The binder, an antibody Fv, covers a mostly helical surface, edged by loops, on a heavy-metal-associated domain-containing protein from Ignavibacteria bacterium. Every structure and binding effect described here is computed, and however believable, none has been measured.

Target: MTNKYKVTGMTCSHCVAMVQKTLSGIEGLESVIVTLDPPEAEIKMNHHIEISILNSILEKAGNYKLEESENSNSKECAD

Starting design: VH: QVQLQESGPGLVEPSGTLSLTCAVSGGSIGGGNWWTWVRQTPGTGLEWIGEIASGGLTNYNPSLKSRVTISVDKSKNQFSLKLSSVIAADTAAYYCARSEVPFFYLDYWGQGTLVTVSS VL: DIQMTQSPSSLSASVGDRVSITCRASQNIDNKLNWYQQKPGKAPKLLINAASNLESGVPSRVSGSGSGTDFTLTISSLQSEDFATYYCQQSYSYRLTFGQGTKVEIK

In silico complex, binder last:
Amino acid sequence: MTNKYKVTGMTCSHCVAMVQKTLSGIEGLESVIVTLDPPEAEIKMNHHIEISILNSILEKAGNYKLEESENSNSKECAD
Amino acid sequence: QVQLQESGPGLVEPSGTLSLTCAVSGGSIGGGNWWTWVRQTPGTGLEWIGEIASGGLTNYNPSLKSRVTISVDKSKNQFSLKLSSVIAADTAAYYCARSEVPFFYLDYWGQGTLVTVSS
Amino acid sequence: DIQMTQSPSSLSASVGDRVSITCRASQNIDNKLNWYQQKPGKAPKLLINAASNLESGVPSRVSGSGSGTDFTLTISSLQSEDFATYYCQQSYSYRLTFGQGTKVEIK
Repeated sequence: MTNKYKVTGMTCSHCVAMVQKTLSGIEGLESVIVTLDPPEAEIKMNHHIEISILNSILEKAGNYKLEESENSNSKECAD
Repeated sequence: QVQLQESGPGLVEPSGTLSLTCAVSGGSIGGGNWWTWVRQTPGTGLEWIGEIASGGLTNYNPSLKSRVTISVDKSKNQFSLKLSSVIAADTAAYYCARSEVPFFYLDYWGQGTLVTVSS
Repeated sequence: DIQMTQSPSSLSASVGDRVSITCRASQNIDNKLNWYQQKPGKAPKLLINAASNLESGVPSRVSGSGSGTDFTLTISSLQSEDFATYYCQQSYSYRLTFGQGTKVEIK
């Protein structure tokens, strides 16, 4: 299952690498792709992990936060 | 209260392999934490060796990377260090430690164990 | 590789003294500077993270300041339990490095 999140707090490539390494260490995440422009994280999960859990870990790495994106995976939207 | 305890042989022959295990108690090795090895000598001081995430992803000190393997065994709630081709300069106190995210400060430490490389 | 240089290498002080230890990074590390205390035969103990955030249980006489390249650990009124070696550590780069340590001894 693949989810896309808006990422706040990233200002440079060092920030992108830190967010990517931090998320990639979380058990259950198969792949993590983080970009600065647009500031987003695309996460493939073995099973659903709540955004609040991801954020509790990210907050320790820096001033970073994931937010739900209105552009969720289109396969999950029936309308 | 997470507690960490190193174990392994205190004496290793030159060119052999240093092998240590860190037992984690008072908490689970799973989750988002990173499990770290650090060593200390009078000559080099504190030196970060590397770290492993509970899911197996590793980061190693570039100066040691060719000789270092860090592993996790979730069923035993342990992680381990192997350092191959050891020399006298590898004689040190070895500590295991924990961080909540990679490349971070270390909030819990083991007691340390002295490993001597001697013929 | 980010080199961390502490000053002084050692100091002698009496109970009640104010002591300051400096740590200089070879490049900007923002506030990613941590301080540890180590007593003989023991593992380092984290005192301060992010330059100035005290860890739980650390007495308020201990403080940290600085950003960028220059950082200071201050003990405002030295106590007998403060005689130890202090290490700074940067957590900015993808290879953690420590200062060489500052030994605080009783005068």

Numbering runs sequentially along each chain, not by an antibody scheme. Binder residues are marked heavy or light. Each trial mutates the current lead, initially the starting design, and only improvements carry forward.

## Trial 1: heavy 104, light 94

The variant combining heavy p.Phe104Gly and light p.Tyr94Arg is annotated as lowering predicted affinity. It removes aromatic rings from CDR-H3 and CDR-L3. Neither it nor the starting design settles into a reliable pose, so contacts cannot explain the decline.

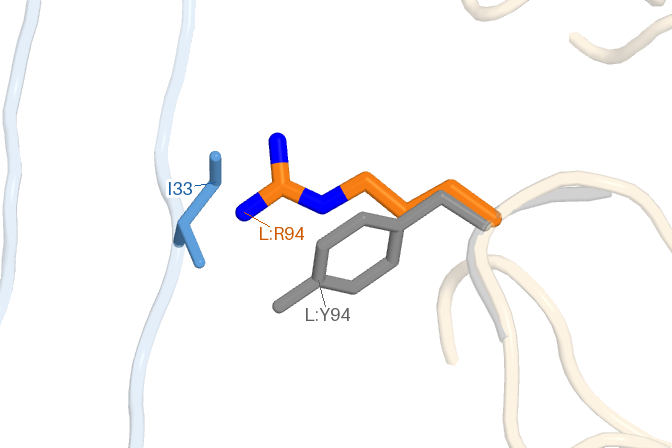
Light p.Tyr94Arg near target Ile33, with the old binder overlaid on the new pose; old side chains are gray, new ones orange and target residues blue. Dashes in these pictures mark polar contacts in a single prediction; the text goes by what most predictions agree on, which may be fewer bonds.

## Trial 2: heavy 54

Summary for heavy p.Ser54Gly: a neutral change in predicted binding. CDR-H2 loses a small polar side chain, and the placement of the binder remains too uncertain to interpret.

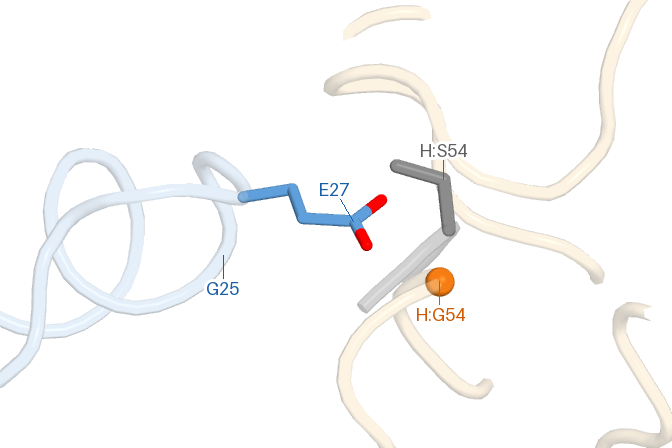
Heavy p.Ser54Gly with target Gly25 and Glu27.

## Trial 3: heavy 31

The heavy p.Gly31Ile variant is predicted to engage the target far more strongly than the current lead, and replaces it. A credible pose now emerges, with the CDR-H1 isoleucine resting against Glu27 in a target loop. That contact may help, but so may the loss of glycine, whose flexibility makes a loop harder to order.

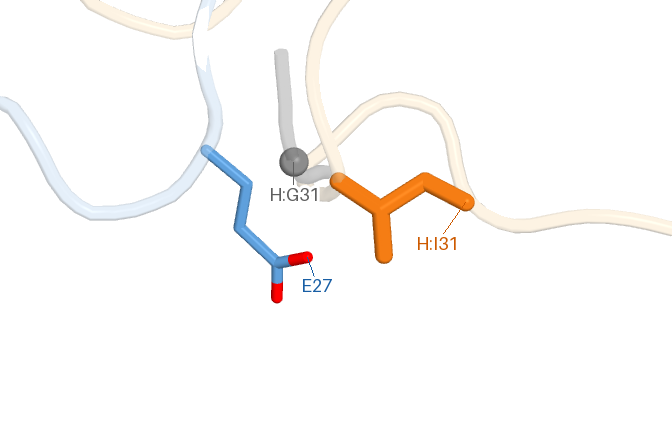
Heavy p.Gly31Ile with target Glu27, the old binder overlaid on the new pose.

## Trial 4: heavy 51, light 92

The variant with heavy p.Glu51Tyr and light p.Tyr92Gln is classed as sharply lowering predicted affinity. In the current lead, heavy Glu51 of CDR-H2 forms a salt bridge with target Lys21, while light Tyr92 only grazes target His14 and Met18. The variant has no dependable pose. Losing the charge pair is the likelier cause, though neither mutation is tested alone.

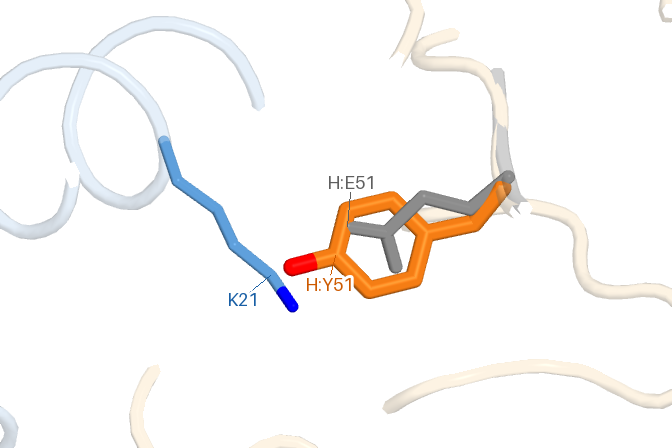
Heavy p.Glu51Tyr with target Lys21, the variant overlaid on the earlier pose.

## Trial 5: light 94

Summary for light p.Tyr94Glu: a predicted setback. The tyrosine lies against target Ala17 and makes a backbone hydrogen bond to target Lys21. Glutamate forms a salt bridge with that lysine instead, but the binder sits differently. The altered pose may cost more than the charge pair supplies.

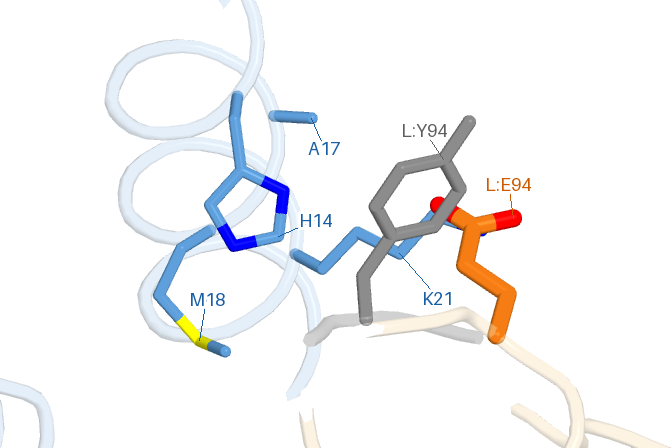
Light p.Tyr94Glu with target His14, Ala17, Met18 and Lys21.

## Trial 6: heavy 53, light 32

With heavy p.Ala53His and light p.Lys32Met, the binder is expected to engage the target far less strongly than the current lead does. Heavy Ala53 originally brushes target Ser24, and light Lys32, in CDR-L1, hydrogen-bonds to the backbone of target Lys60. No trustworthy pose remains. Methionine cannot donate that side-chain bond, and histidine may crowd the interface; either could be responsible.

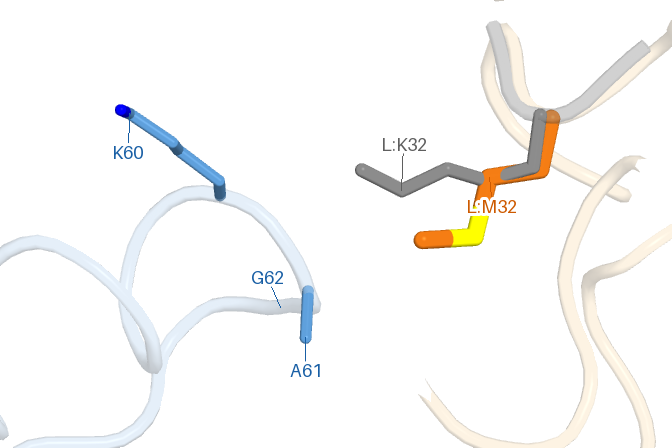
Light p.Lys32Met with target Lys60, Ala61 and Gly62, the variant overlaid on the earlier pose.

## Trial 7: heavy 102, light 32

The variant carrying heavy p.Pro102Glu and light p.Lys32His is annotated as affinity-lowering in the model. In CDR-H3, glutamate keeps proline's packing against target Ile57 and Lys60 and adds a salt bridge to the latter. Light His32 leans on target Ala61 but loses the hydrogen bond to target Lys60, while heavy Ala53 closes on target Ser24. The gains apparently fail to offset losing that bond, proline's rigidity, or both.

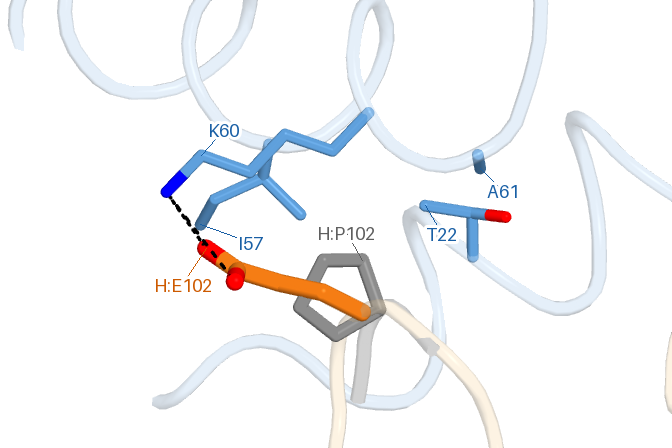
Heavy p.Pro102Glu with target Thr22, Ile57, Lys60 and Ala61.

## Trial 8: heavy 34 and 59

Summary for heavy p.Trp34Leu with heavy p.Asn59Ile: a predicted improvement, and the new current lead. Leucine retains tryptophan's packing on target Lys21, but gives up a hydrogen bond to its backbone and contact with target Ser24. Isoleucine presses against the same lysine, which asparagine hardly reaches.

Heavy Ala53 and Leu57 now pack against target Ser24, and heavy Val101 against target Thr22. Lysine has a long nonpolar stem, and flanking it with aliphatic side chains plausibly lets the surfaces fit more closely. The credit belongs to the pair.

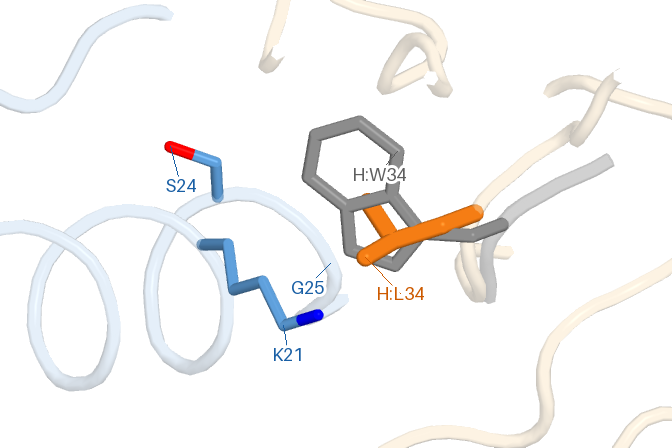
Heavy p.Trp34Leu with target Lys21, Ser24 and Gly25.

## Trial 9: heavy 32

The heavy p.Gly32Trp variant is modelled as engaging the target much less strongly than the current lead. Glycine skims target Gly25 and Glu27, whereas tryptophan reaches target Ile26 and Ile57, and heavy Pro102 gains target Ala61. These added contacts do not explain the loss; perhaps the large ring strains CDR-H1.

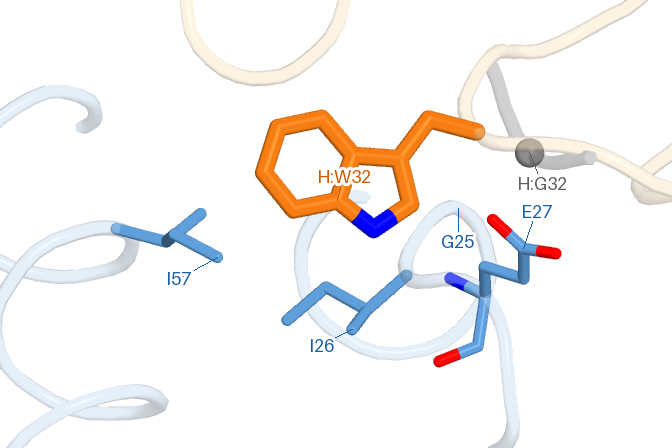
Heavy p.Gly32Trp with target Gly25, Ile26, Glu27 and Ile57.

## Trial 10: heavy 31 and 103

The variant with heavy p.Ile31Ser and heavy p.Phe103Leu is annotated as enhancing predicted affinity and becomes the current lead. Serine keeps only a faint contact with target Glu27, so isoleucine's packing is dispensable here. Leucine lies against target Lys60 as phenylalanine does, and neighbouring heavy Pro102 gains target Ala61. CDR-H3 may seat better, although the two mutations cannot be separated.

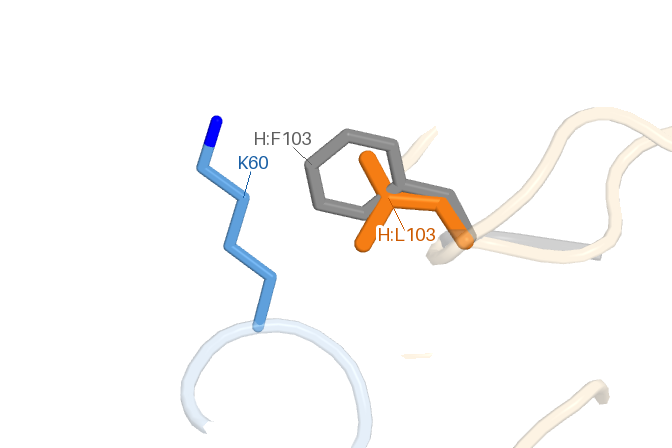
Heavy p.Phe103Leu with target Lys60.

## Trial 11: light 92

Summary for light p.Tyr92Met: no real change in predicted binding. Both side chains merely graze target Met18, suggesting that the ring contributes little. Heavy Pro102 loses target Ala61 without evident cost.

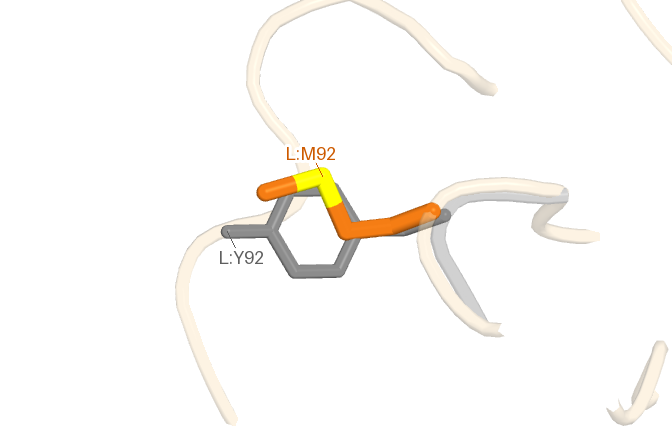
Light p.Tyr92Met, with no target residue near enough to draw.

## Trial 12: heavy 59 and 102

The variant bearing heavy p.Ile59Leu and heavy p.Pro102Arg is predicted to hold the target far more weakly than the current lead. Leucine preserves the packing on target Lys21, but arginine keeps only target Ile57, losing Lys60 and Ala61. Three other packing contacts go: heavy Val101 with target Thr22, heavy Leu103 with target Lys60, and light Tyr94 with target Lys21. Arginine is the stronger suspect, since it removes proline's constraint and brings positive charge near a lysine.

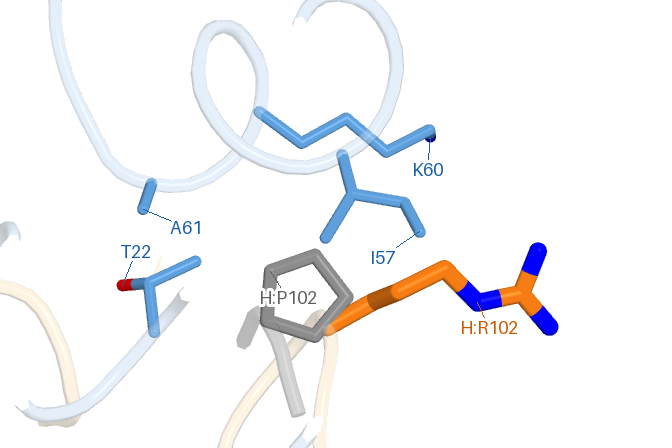
Heavy p.Pro102Arg with target Thr22, Ile57, Lys60 and Ala61.

## Trial 13: light 94

Variant light p.Tyr94Glu, now on a different lead, is annotated as preserving predicted affinity. Tyrosine here covers target His14, Ala17, Met18 and Lys21. Glutamate still packs against the first three, keeps the backbone hydrogen bond to target Lys21, and adds a hydrogen bond to target His14. Compared with trial 5, this suggests that its effect depends on the surrounding interface.

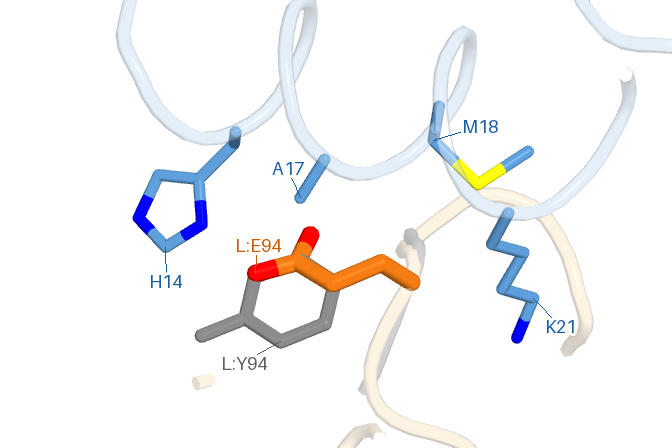
Light p.Tyr94Glu with target His14, Ala17, Met18 and Lys21.

## Trial 14: heavy 57

Summary for heavy p.Leu57Trp: predicted to be neutral. This CDR-H2 position packs against target Gln20 and Ser24 either way. Tryptophan also reaches target Lys21, but heavy Ile59 loses it, so the extra bulk seems only to exchange one contact for another.

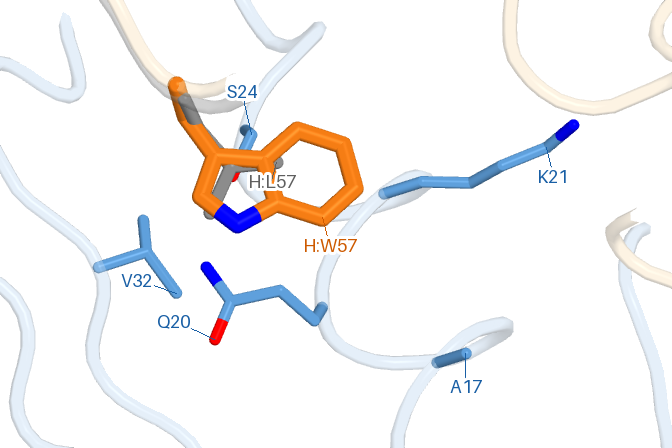
Heavy p.Leu57Trp with target Ala17, Gln20, Lys21, Ser24 and Val32.

## Trial 15: heavy 31, light 93

With heavy p.Ser31Tyr and light p.Ser93Asn, the binder is expected to engage the target about as strongly as the current lead does. Tyrosine restores packing on target Glu27, while light 93 stays in marginal contact with target Met18. Covering the glutamate appears to add little.

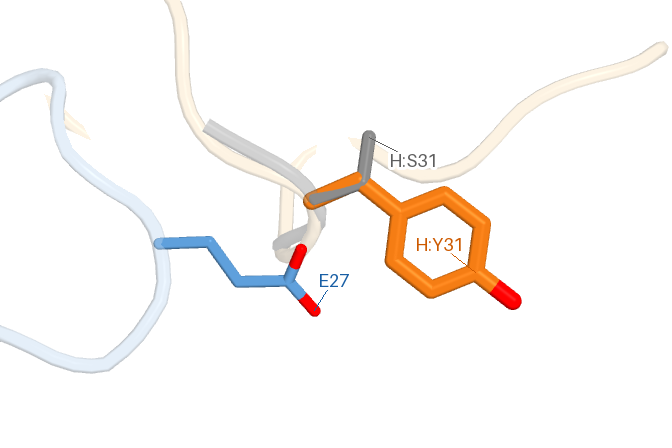
Heavy p.Ser31Tyr with target Glu27.

## Trial 16: heavy 33

Variant heavy p.Asn33Pro is classed as lowering predicted affinity. Asparagine shares a backbone-to-backbone hydrogen bond with target Gly25; proline, which lacks an amide hydrogen, only brushes it. Heavy Leu34 gains packing on target Gly25 and heavy Glu51 on target Lys21, while light Tyr94 loses its packing on that lysine. The missing hydrogen bond is a likely cause.

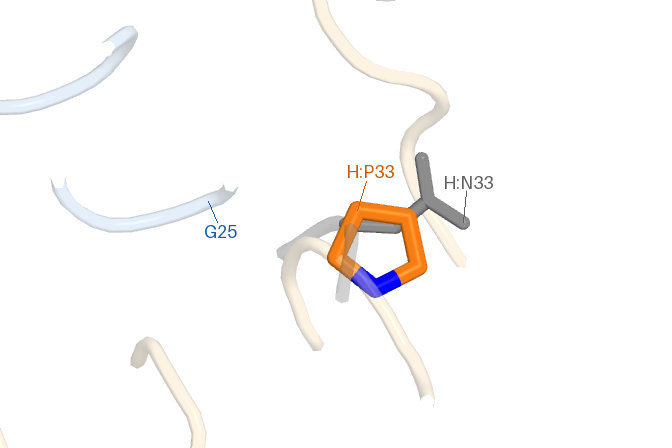
Heavy p.Asn33Pro with target Gly25.

## The final design

The best design comes from trial 10. It has a confidently modelled interface and is predicted to bind far better than the start. It carries heavy p.Gly31Ser, p.Trp34Leu, p.Asn59Ile and p.Phe103Leu, with the light chain unchanged.

Final design: VH: QVQLQESGPGLVEPSGTLSLTCAVSGGSIGSGNLWTWVRQTPGTGLEWIGEIASGGLTIYNPSLKSRVTISVDKSKNQFSLKLSSVIAADTAAYYCARSEVPLFYLDYWGQGTLVTVSS VL: DIQMTQSPSSLSASVGDRVSITCRASQNIDNKLNWYQQKPGKAPKLLINAASNLESGVPSRVSGSGSGTDFTLTISSLQSEDFATYYCQQSYSYRLTFGQGTKVEIK

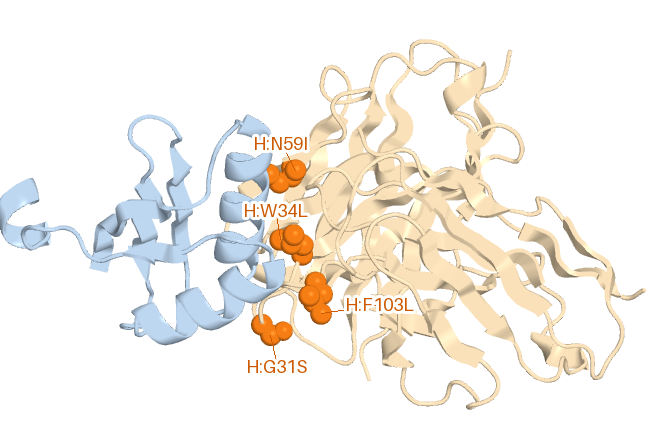
The final complex, with the target pale blue, the binder pale orange and side chains that differ from the start as orange spheres.

## What the target asks of a binder

The predictions favor surrounding target Lys21 with an acid at heavy 51 and aliphatic side chains at heavy 34 and 59. Heavy Phe104 and light Tyr94 also pack against this lysine and its helix, while heavy Ala53, Leu57 and Val101 cover target Gln20, Thr22, Ser24 and Gly25.

Around target Ile57, Lys60 and Ala61, they favor proline at heavy 102, leucine at heavy 103, and lysine at light 32 to hydrogen-bond with the target backbone. In CDR-H1, they favor a residue other than glycine at heavy 31, glycine at heavy 32, and a backbone at heavy 33 able to bond with target Gly25. Heavy 57 and light 92 and 93 tolerate some change.

The models argue against great bulk at heavy 32, proline at heavy 33 and, less certainly, charge at heavy 102. Added salt bridges or larger contact surfaces are no guarantee of better predicted binding.